# Fitting a nanobody to an MCM winged-helix domain

A surface that mixes oily side chains with charged ones poses a chemical problem: a binder must cover the oily parts without stranding the charges away from water or a partner. The target here, an MCM winged-helix domain-containing protein from a Thermoproteota archaeon, presents such a surface.

Target sequence: MAGKYISEAERRAKELEFLKEMEEDRKGPVPKVEFIQEIARLLGVKEEIVEKDLRVLREEGHIYEPRPGHISSVR

Starting nanobody: EVQLVESGGGLVQAGGSLRLSCAASGSTSLIIEEGWYRQAPGKQRVVVASINFLDRTTYSNSVKGRFTISRDNAKNTVYLQMNSLKPEDTAVYYCWLEKYRGREYWGQGTQVTVSS

Backbone model:
Amino acid sequence: MAGKYISEAERRAKELEFLKEMEEDRKGPVPKVEFIQEIARLLGVKEEIVEKDLRVLREEGHIYEPRPGHISSVR
Amino acid sequence: EVQLVESGGGLVQAGGSLRLSCAASGSTSLIIEEGWYRQAPGKQRVVVASINFLDRTTYSNSVKGRFTISRDNAKNTVYLQMNSLKPEDTAVYYCWLEKYRGREYWGQGTQVTVSS
Repeated sequence: MAGKYISEAERRAKELEFLKEMEEDRKGPVPKVEFIQEIARLLGVKEEIVEKDLRVLREEGHIYEPRPGHISSVR
Repeated sequence: EVQLVESGGGLVQAGGSLRLSCAASGSTSLIIEEGWYRQAPGKQRVVVASINFLDRTTYSNSVKGRFTISRDNAKNTVYLQMNSLKPEDTAVYYCWLEKYRGREYWGQGTQVTVSS
């Protein structure tokens, strides 16, 4: 393998950073299903892993759902 | 829009080293992958090395073990450390990046010439 492996905590930090960029680009909350699908594809992981990451991020107070099916970063 | 500016190319003897830099400016968010391509005279442009937004790196077999890609996100700059250079590494080296749901961007290229 030509790269380095990333810890779960570092992966979640990268996911949160990308979410913030997506929020700024679209000027609003990000559809949760879209985020899970695209991030899983970009990371090369199962969608379940991204779903679990989002649950951890929400439990830790980093993201929330401003409306059904959408996610935003906590400011 | 993103502007890419390469530097660090030049003439070097075989066995020598060069370090290429690529500074990105403009709208630099949502970058998913970036790196270096090269084009030798009369040949098509081919990938040399890349790094994605997770810091995973990829190298062509011809440069593996000799070249190292790295990134300084604070400076929006990507580097290519080229060691143990060979005449077959002679080419124009292009910096490149791809944005999420966006376009690819290319630098103007920098000439690397390795003399025997």

All structures and binding outcomes here are computed, not measured. Numbering runs sequentially along each chain rather than following an antibody scheme. Mutations are always in the binder, whose binding loops are called CDRs.

## Step 1: Tyr100Phe and Arg101Lys

According to the model, Tyr100Phe with Arg101Lys likely leaves binding about the same. In CDR3, either ring rests against target Phe18, Met22 and Glu38, and phenylalanine adds Leu42. Lysine keeps arginine's salt bridge to target Glu34 and also meets Glu38. The starting design stays.

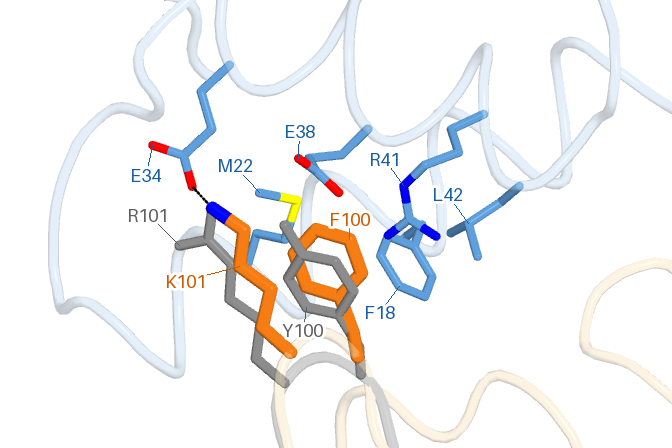
Tyr100Phe and Arg101Lys, old side chains gray and new orange, with target residues including Phe18 and Glu34 in blue. Only one of the repeated predictions is pictured each time, with dashes for its possible hydrogen bonds; the text counts only contacts that most of the models share.

## Step 2: Leu30Arg and Phe53Asn

After Leu30Arg and Phe53Asn, predicted binding deteriorates sharply. Binder Leu30 in CDR1 covers target Phe18 and Met22, while Phe53 in CDR2 meets target Phe18 and Leu42. Polar replacements may suit this oily patch poorly, though the variant cannot be placed reliably.

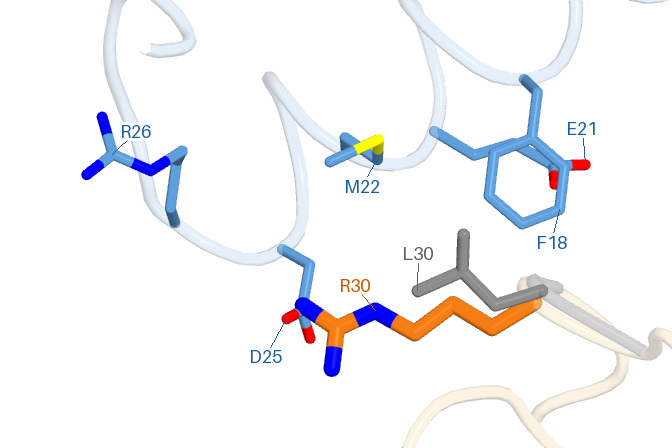
Leu30Arg laid onto the earlier pose, near target Phe18, Glu21 and Met22.

## Step 3: Ile32Val and Arg101Trp

The Ile32Val and Arg101Trp pair seems to hurt predicted binding. Valine shortens a CDR1 side chain touching target Phe18 and Leu42, and tryptophan cannot form the salt bridge to target Glu34. Either could matter, and the new contacts are uncertain.

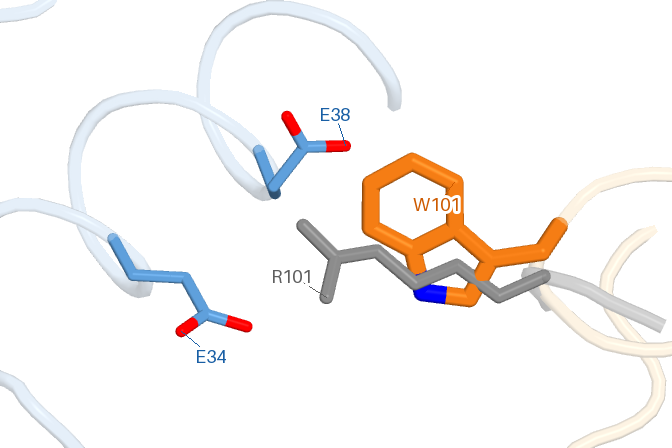
Arg101Trp laid onto the earlier pose, near target Glu34 and Glu38.

## Step 4: Phe53Ser and Arg101Ile

The binder receives Phe53Ser and Arg101Ile, and weaker binding is predicted to follow. It gives up both a ring against target Phe18 and Leu42 and a charge facing target Glu34. No dependable arrangement emerges.

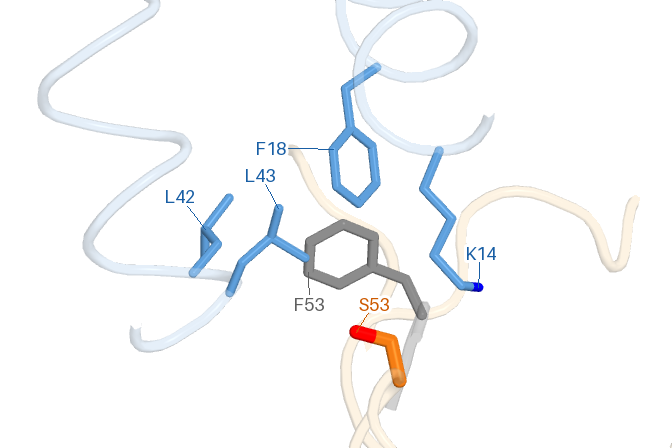
Phe53Ser with target Phe18, Leu42 and Leu43.

## Step 5: Asp55Glu and Tyr100Asn

I'd call Asp55Glu with Tyr100Asn a predicted loss. Binder Asp55 in CDR2 pairs with target Lys14 but lies near the like-charged Glu10. Glutamate preserves that charge, so losing the ring at 100 is the likelier cause, although no trustworthy pose confirms it.

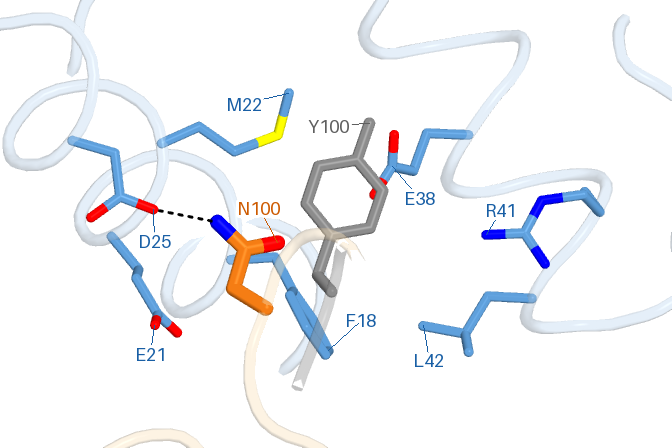
Tyr100Asn with target Phe18, Met22 and Glu38.

## Step 6: Ser29Arg and Asp55Tyr

With Ser29Arg and Asp55Tyr applied, binding is predicted to improve. Tyrosine gives up the salt bridge to target Lys14, but lies along target Lys4, Tyr5 and Ile6 and hydrogen-bonds to Glu10, plausibly turning repulsion into attraction. In CDR1, position 29 trades contact with target Glu21 for a graze of Glu17.

The pose also shifts. Binder Phe53 gains target Lys14, and binder Tyr100 gains target Glu21. Binder Leu30 reaches target Glu17 but loses Asp25 and its backbone hydrogen bond to Glu21, while binder Ile32 leaves target Leu42. Both mutations carry forward.

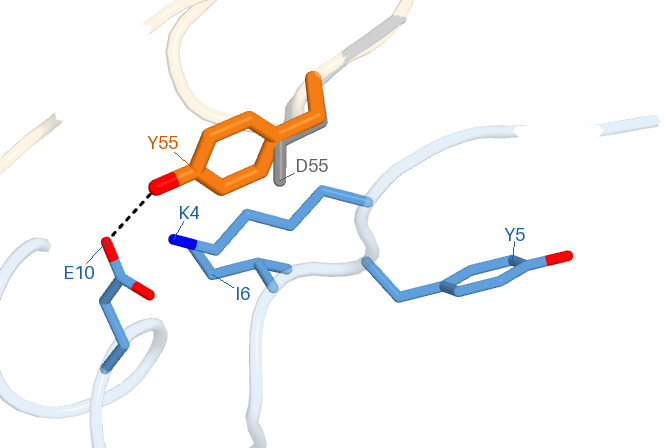
Asp55Tyr, with the old binder laid onto the new pose, beside target Lys4, Tyr5, Ile6 and Glu10.

## Step 7: Leu30Asn and Asn52Asp

From what the model says, Leu30Asn with Asn52Asp likely enhances binding. Leucine's packing against target Glu17, Phe18 and Glu21 gives way to a backbone hydrogen bond with Glu17 and a hydrogen bond to Glu21. An amide may suit this acidic edge better. Position 52 in CDR2 makes no lasting contact either way, but could act indirectly. Both mutations join the best design so far.

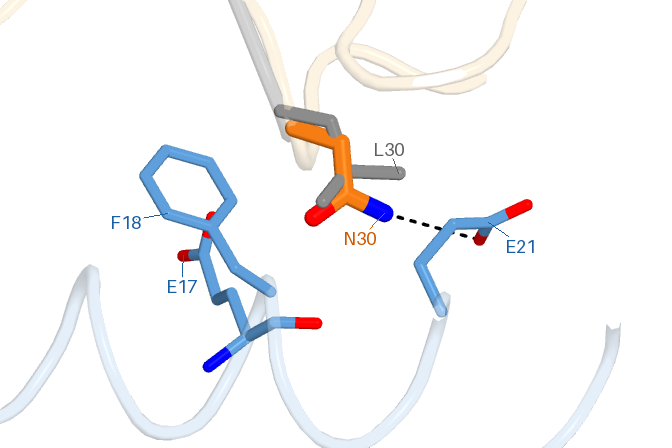
Leu30Asn with target Glu17, Phe18 and Glu21.

## Step 8: Phe53Pro and Tyr55Val

After Phe53Pro and Tyr55Val, modelled binding deteriorates greatly. Binder Phe53 touches target Lys14, Phe18, Leu42 and Leu43, whereas proline keeps only Leu43. Valine keeps only target Lys4. Gains elsewhere, including binder Leu54 against target Arg11, apparently cannot replace the rings.

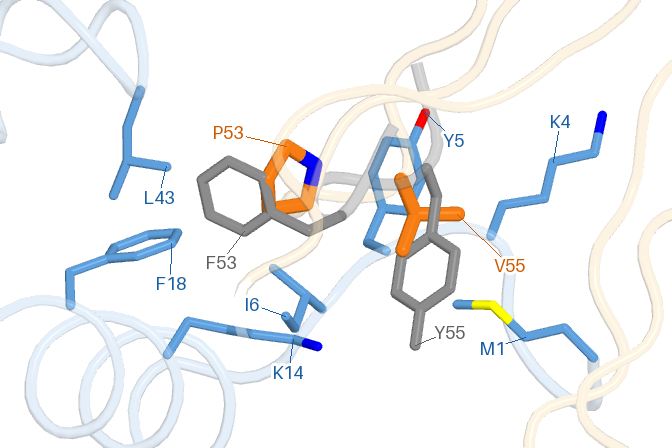
Phe53Pro and Tyr55Val with target Lys4, Phe18 and Leu43.

## Step 9: Arg29Ser and Arg101Ile

The Arg29Ser and Arg101Ile pair seems to hurt predicted binding badly. Binder Arg101 now forms salt bridges with target Asp25 and Glu38, while Arg29 only brushes the target. Losing those bridges is the likelier explanation, but the variant's placement is unresolved.

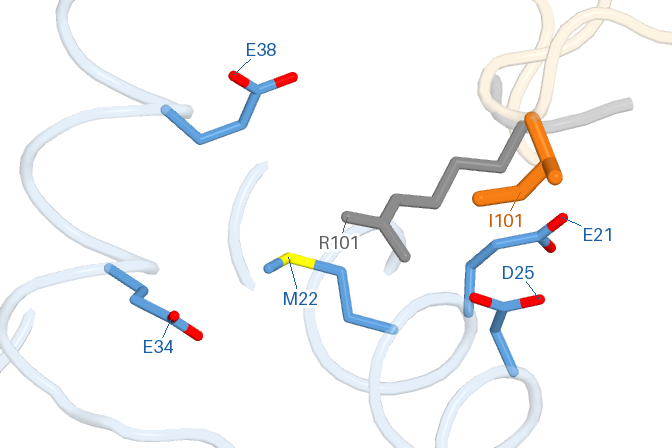
Arg101Ile with target Glu21, Met22, Asp25 and Glu38.

## Step 10: Tyr55Gly and Tyr100Leu

The binder takes Tyr55Gly and Tyr100Leu, and the computed result is severe impairment. Both tyrosines combine broad packing with a hydrogen bond, to target Glu10 and Glu38 respectively. Neither replacement offers a ring or hydroxyl, and no clear pose results.

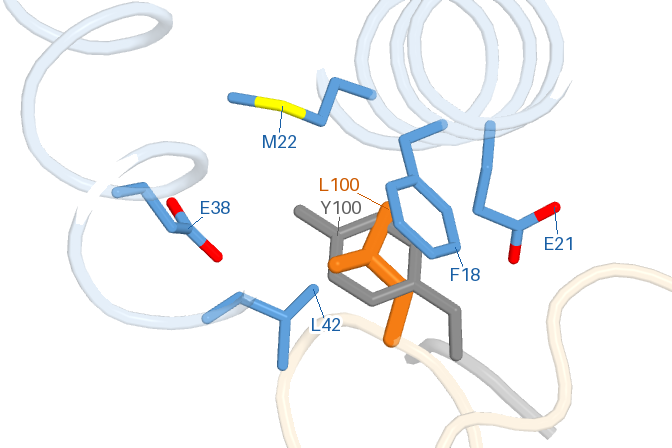
Tyr100Leu with target Phe18, Met22 and Glu38.

## Step 11: Leu54Tyr and Tyr100Asp

I'd call Leu54Tyr with Tyr100Asp a heavy predicted loss. Binder Leu54 in CDR2 nestles against target Ile6 and Leu43, where tyrosine may be too bulky. Aspartate could be repelled by target Glu21 and Glu38. Without a reliable structure, both ideas remain inferences.

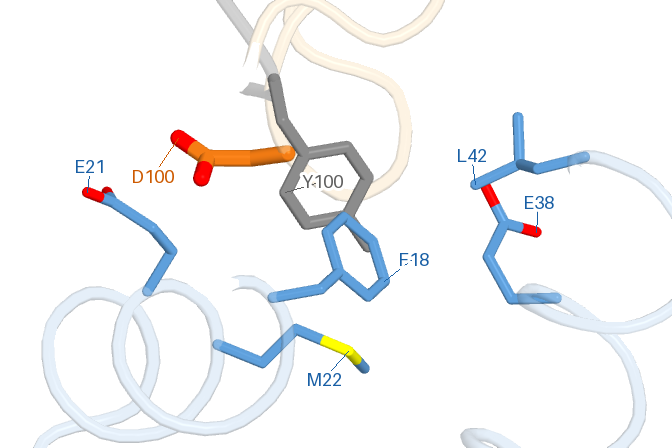
Tyr100Asp with target Phe18, Glu21 and Glu38.

## Step 12: Leu54Arg and Tyr100Gly

With Leu54Arg and Tyr100Gly applied, expected binding is greatly reduced. Arginine brings charge to an oily contact, and glycine removes the ring covering target Phe18 and Met22. Where this variant would sit is unclear.

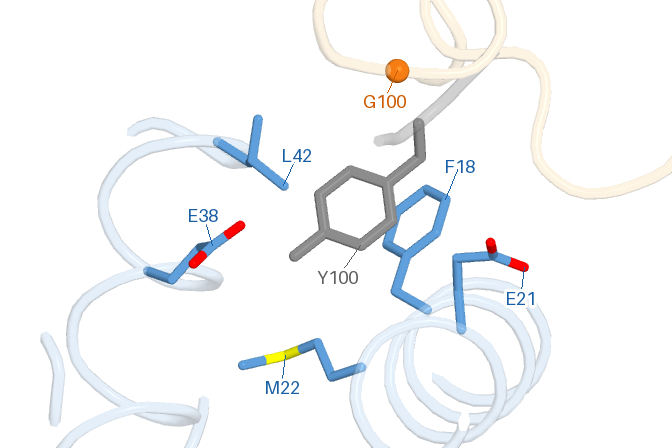
Tyr100Gly laid onto the earlier pose, near target Phe18, Met22 and Leu42.

## Step 13: Asn30His and Tyr100Ile

By the model's account, Asn30His with Tyr100Ile likely diminishes binding severely. Histidine may not reproduce asparagine's hydrogen bond to target Glu21. Isoleucine is oily but lacks tyrosine's flat face and hydroxyl. The new contacts cannot be read with confidence.

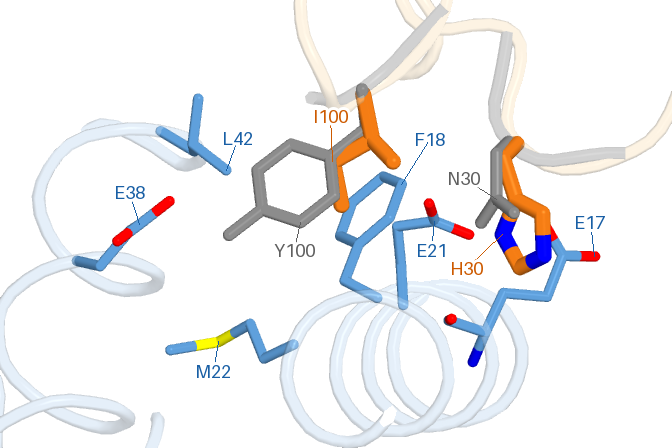
Asn30His and Tyr100Ile laid onto the earlier pose, near target Glu17, Phe18 and Glu21.

## Step 14: Arg29His and Phe53Leu

After Arg29His and Phe53Leu, predicted binding falls steeply. No convincing pose forms. Since binder Arg29 hardly reaches the target, the result suggests that oiliness alone is insufficient at 53, although losing arginine's charge near an acidic surface could also matter.

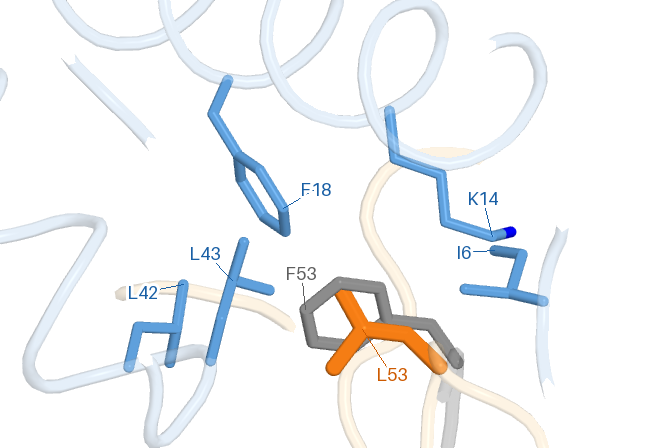
Phe53Leu with target Lys14, Phe18, Leu42 and Leu43.

## Step 15: Tyr55Gly and Arg101Lys

The Tyr55Gly and Arg101Lys pair seems very damaging to modelled binding. Glycine removes the ring lying along the target's Lys4 to Ile6 loop, and the pose becomes uncertain. Lysine is tolerated in step 1, but position 101 has different partners now, so it may share the blame.

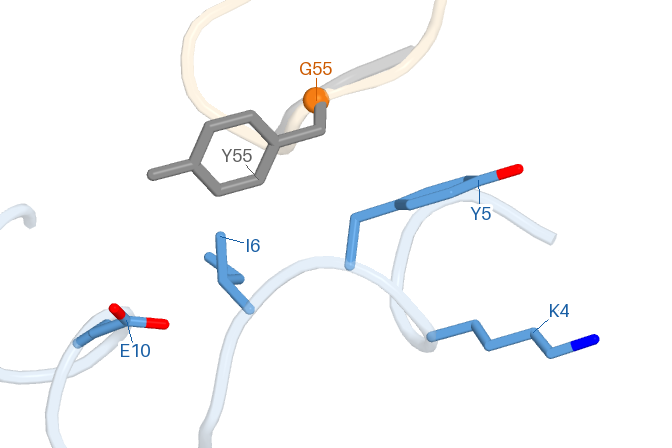
Tyr55Gly with target Lys4, Tyr5, Ile6 and Glu10.

## Step 16: Phe53Met and Tyr55Phe

The binder acquires Phe53Met and Tyr55Phe, and a large drop in predicted binding follows. Methionine replaces the rigid ring against target Phe18 with a flexible chain, while phenylalanine has no hydroxyl to offer target Glu10. Either could be responsible, as the geometry is unsettled.

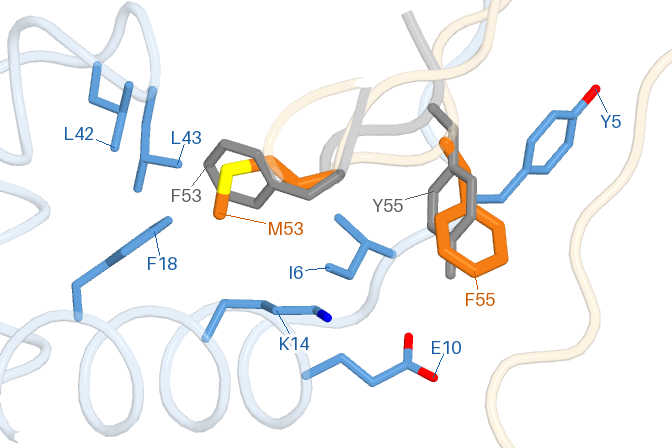
Phe53Met and Tyr55Phe with target Ile6, Glu10, Phe18 and Leu43.

## Step 17: Arg56His and Thr58Lys

I'd call Arg56His with Thr58Lys a predicted win. In CDR2, Arg56 skims target Leu42 and Leu43, whereas histidine makes no persistent contact, and neither does either residue at 58. The contacts do not explain the gain. Both mutations are kept.

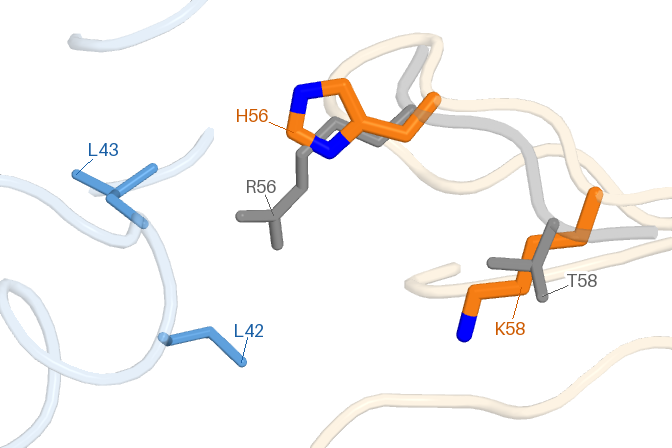
Arg56His and Thr58Lys with target Leu42 and Leu43.

## What this target wants

The best design overall carries Ser29Arg, Leu30Asn, Asn52Asp, Asp55Tyr, Arg56His and Thr58Lys. It is predicted to bind far better than the start, with moderate confidence in its interface.

Final sequence: EVQLVESGGGLVQAGGSLRLSCAASGSTRNIIEEGWYRQAPGKQRVVVASIDFLYHTKYSNSVKGRFTISRDNAKNTVYLQMNSLKPEDTAVYYCWLEKYRGREYWGQGTQVTVSS

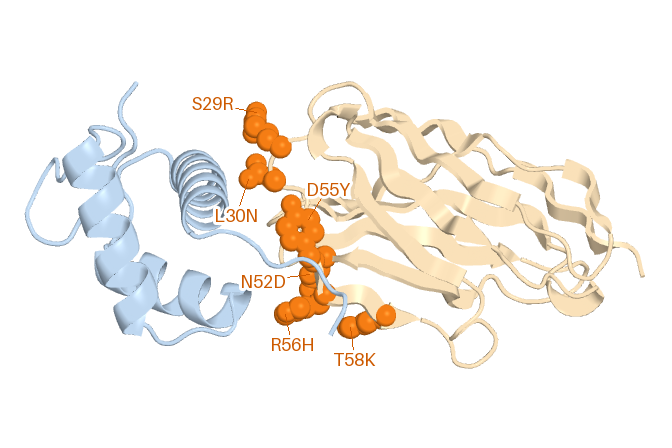
The final complex, target pale blue and binder pale orange, with side chains that differ from the start as orange spheres.

The predictions favor an oily center with polar partners around it. Binder Ile32, Phe53 and Tyr100 surround target Phe18, while binder Leu54 covers target Ile6 and Leu43. At the rim, they favor tyrosine at 55 for the target's loop and Glu10, asparagine at 30 for target Glu17 and Glu21, and arginine at 101 for target Asp25 and Glu38.

They disfavor losing the rings at 53, 55 and 100, putting bulk or charge at 54, and removing the positive charge at 101. Because every mutation comes paired with another, each of these single-position preferences is an inference.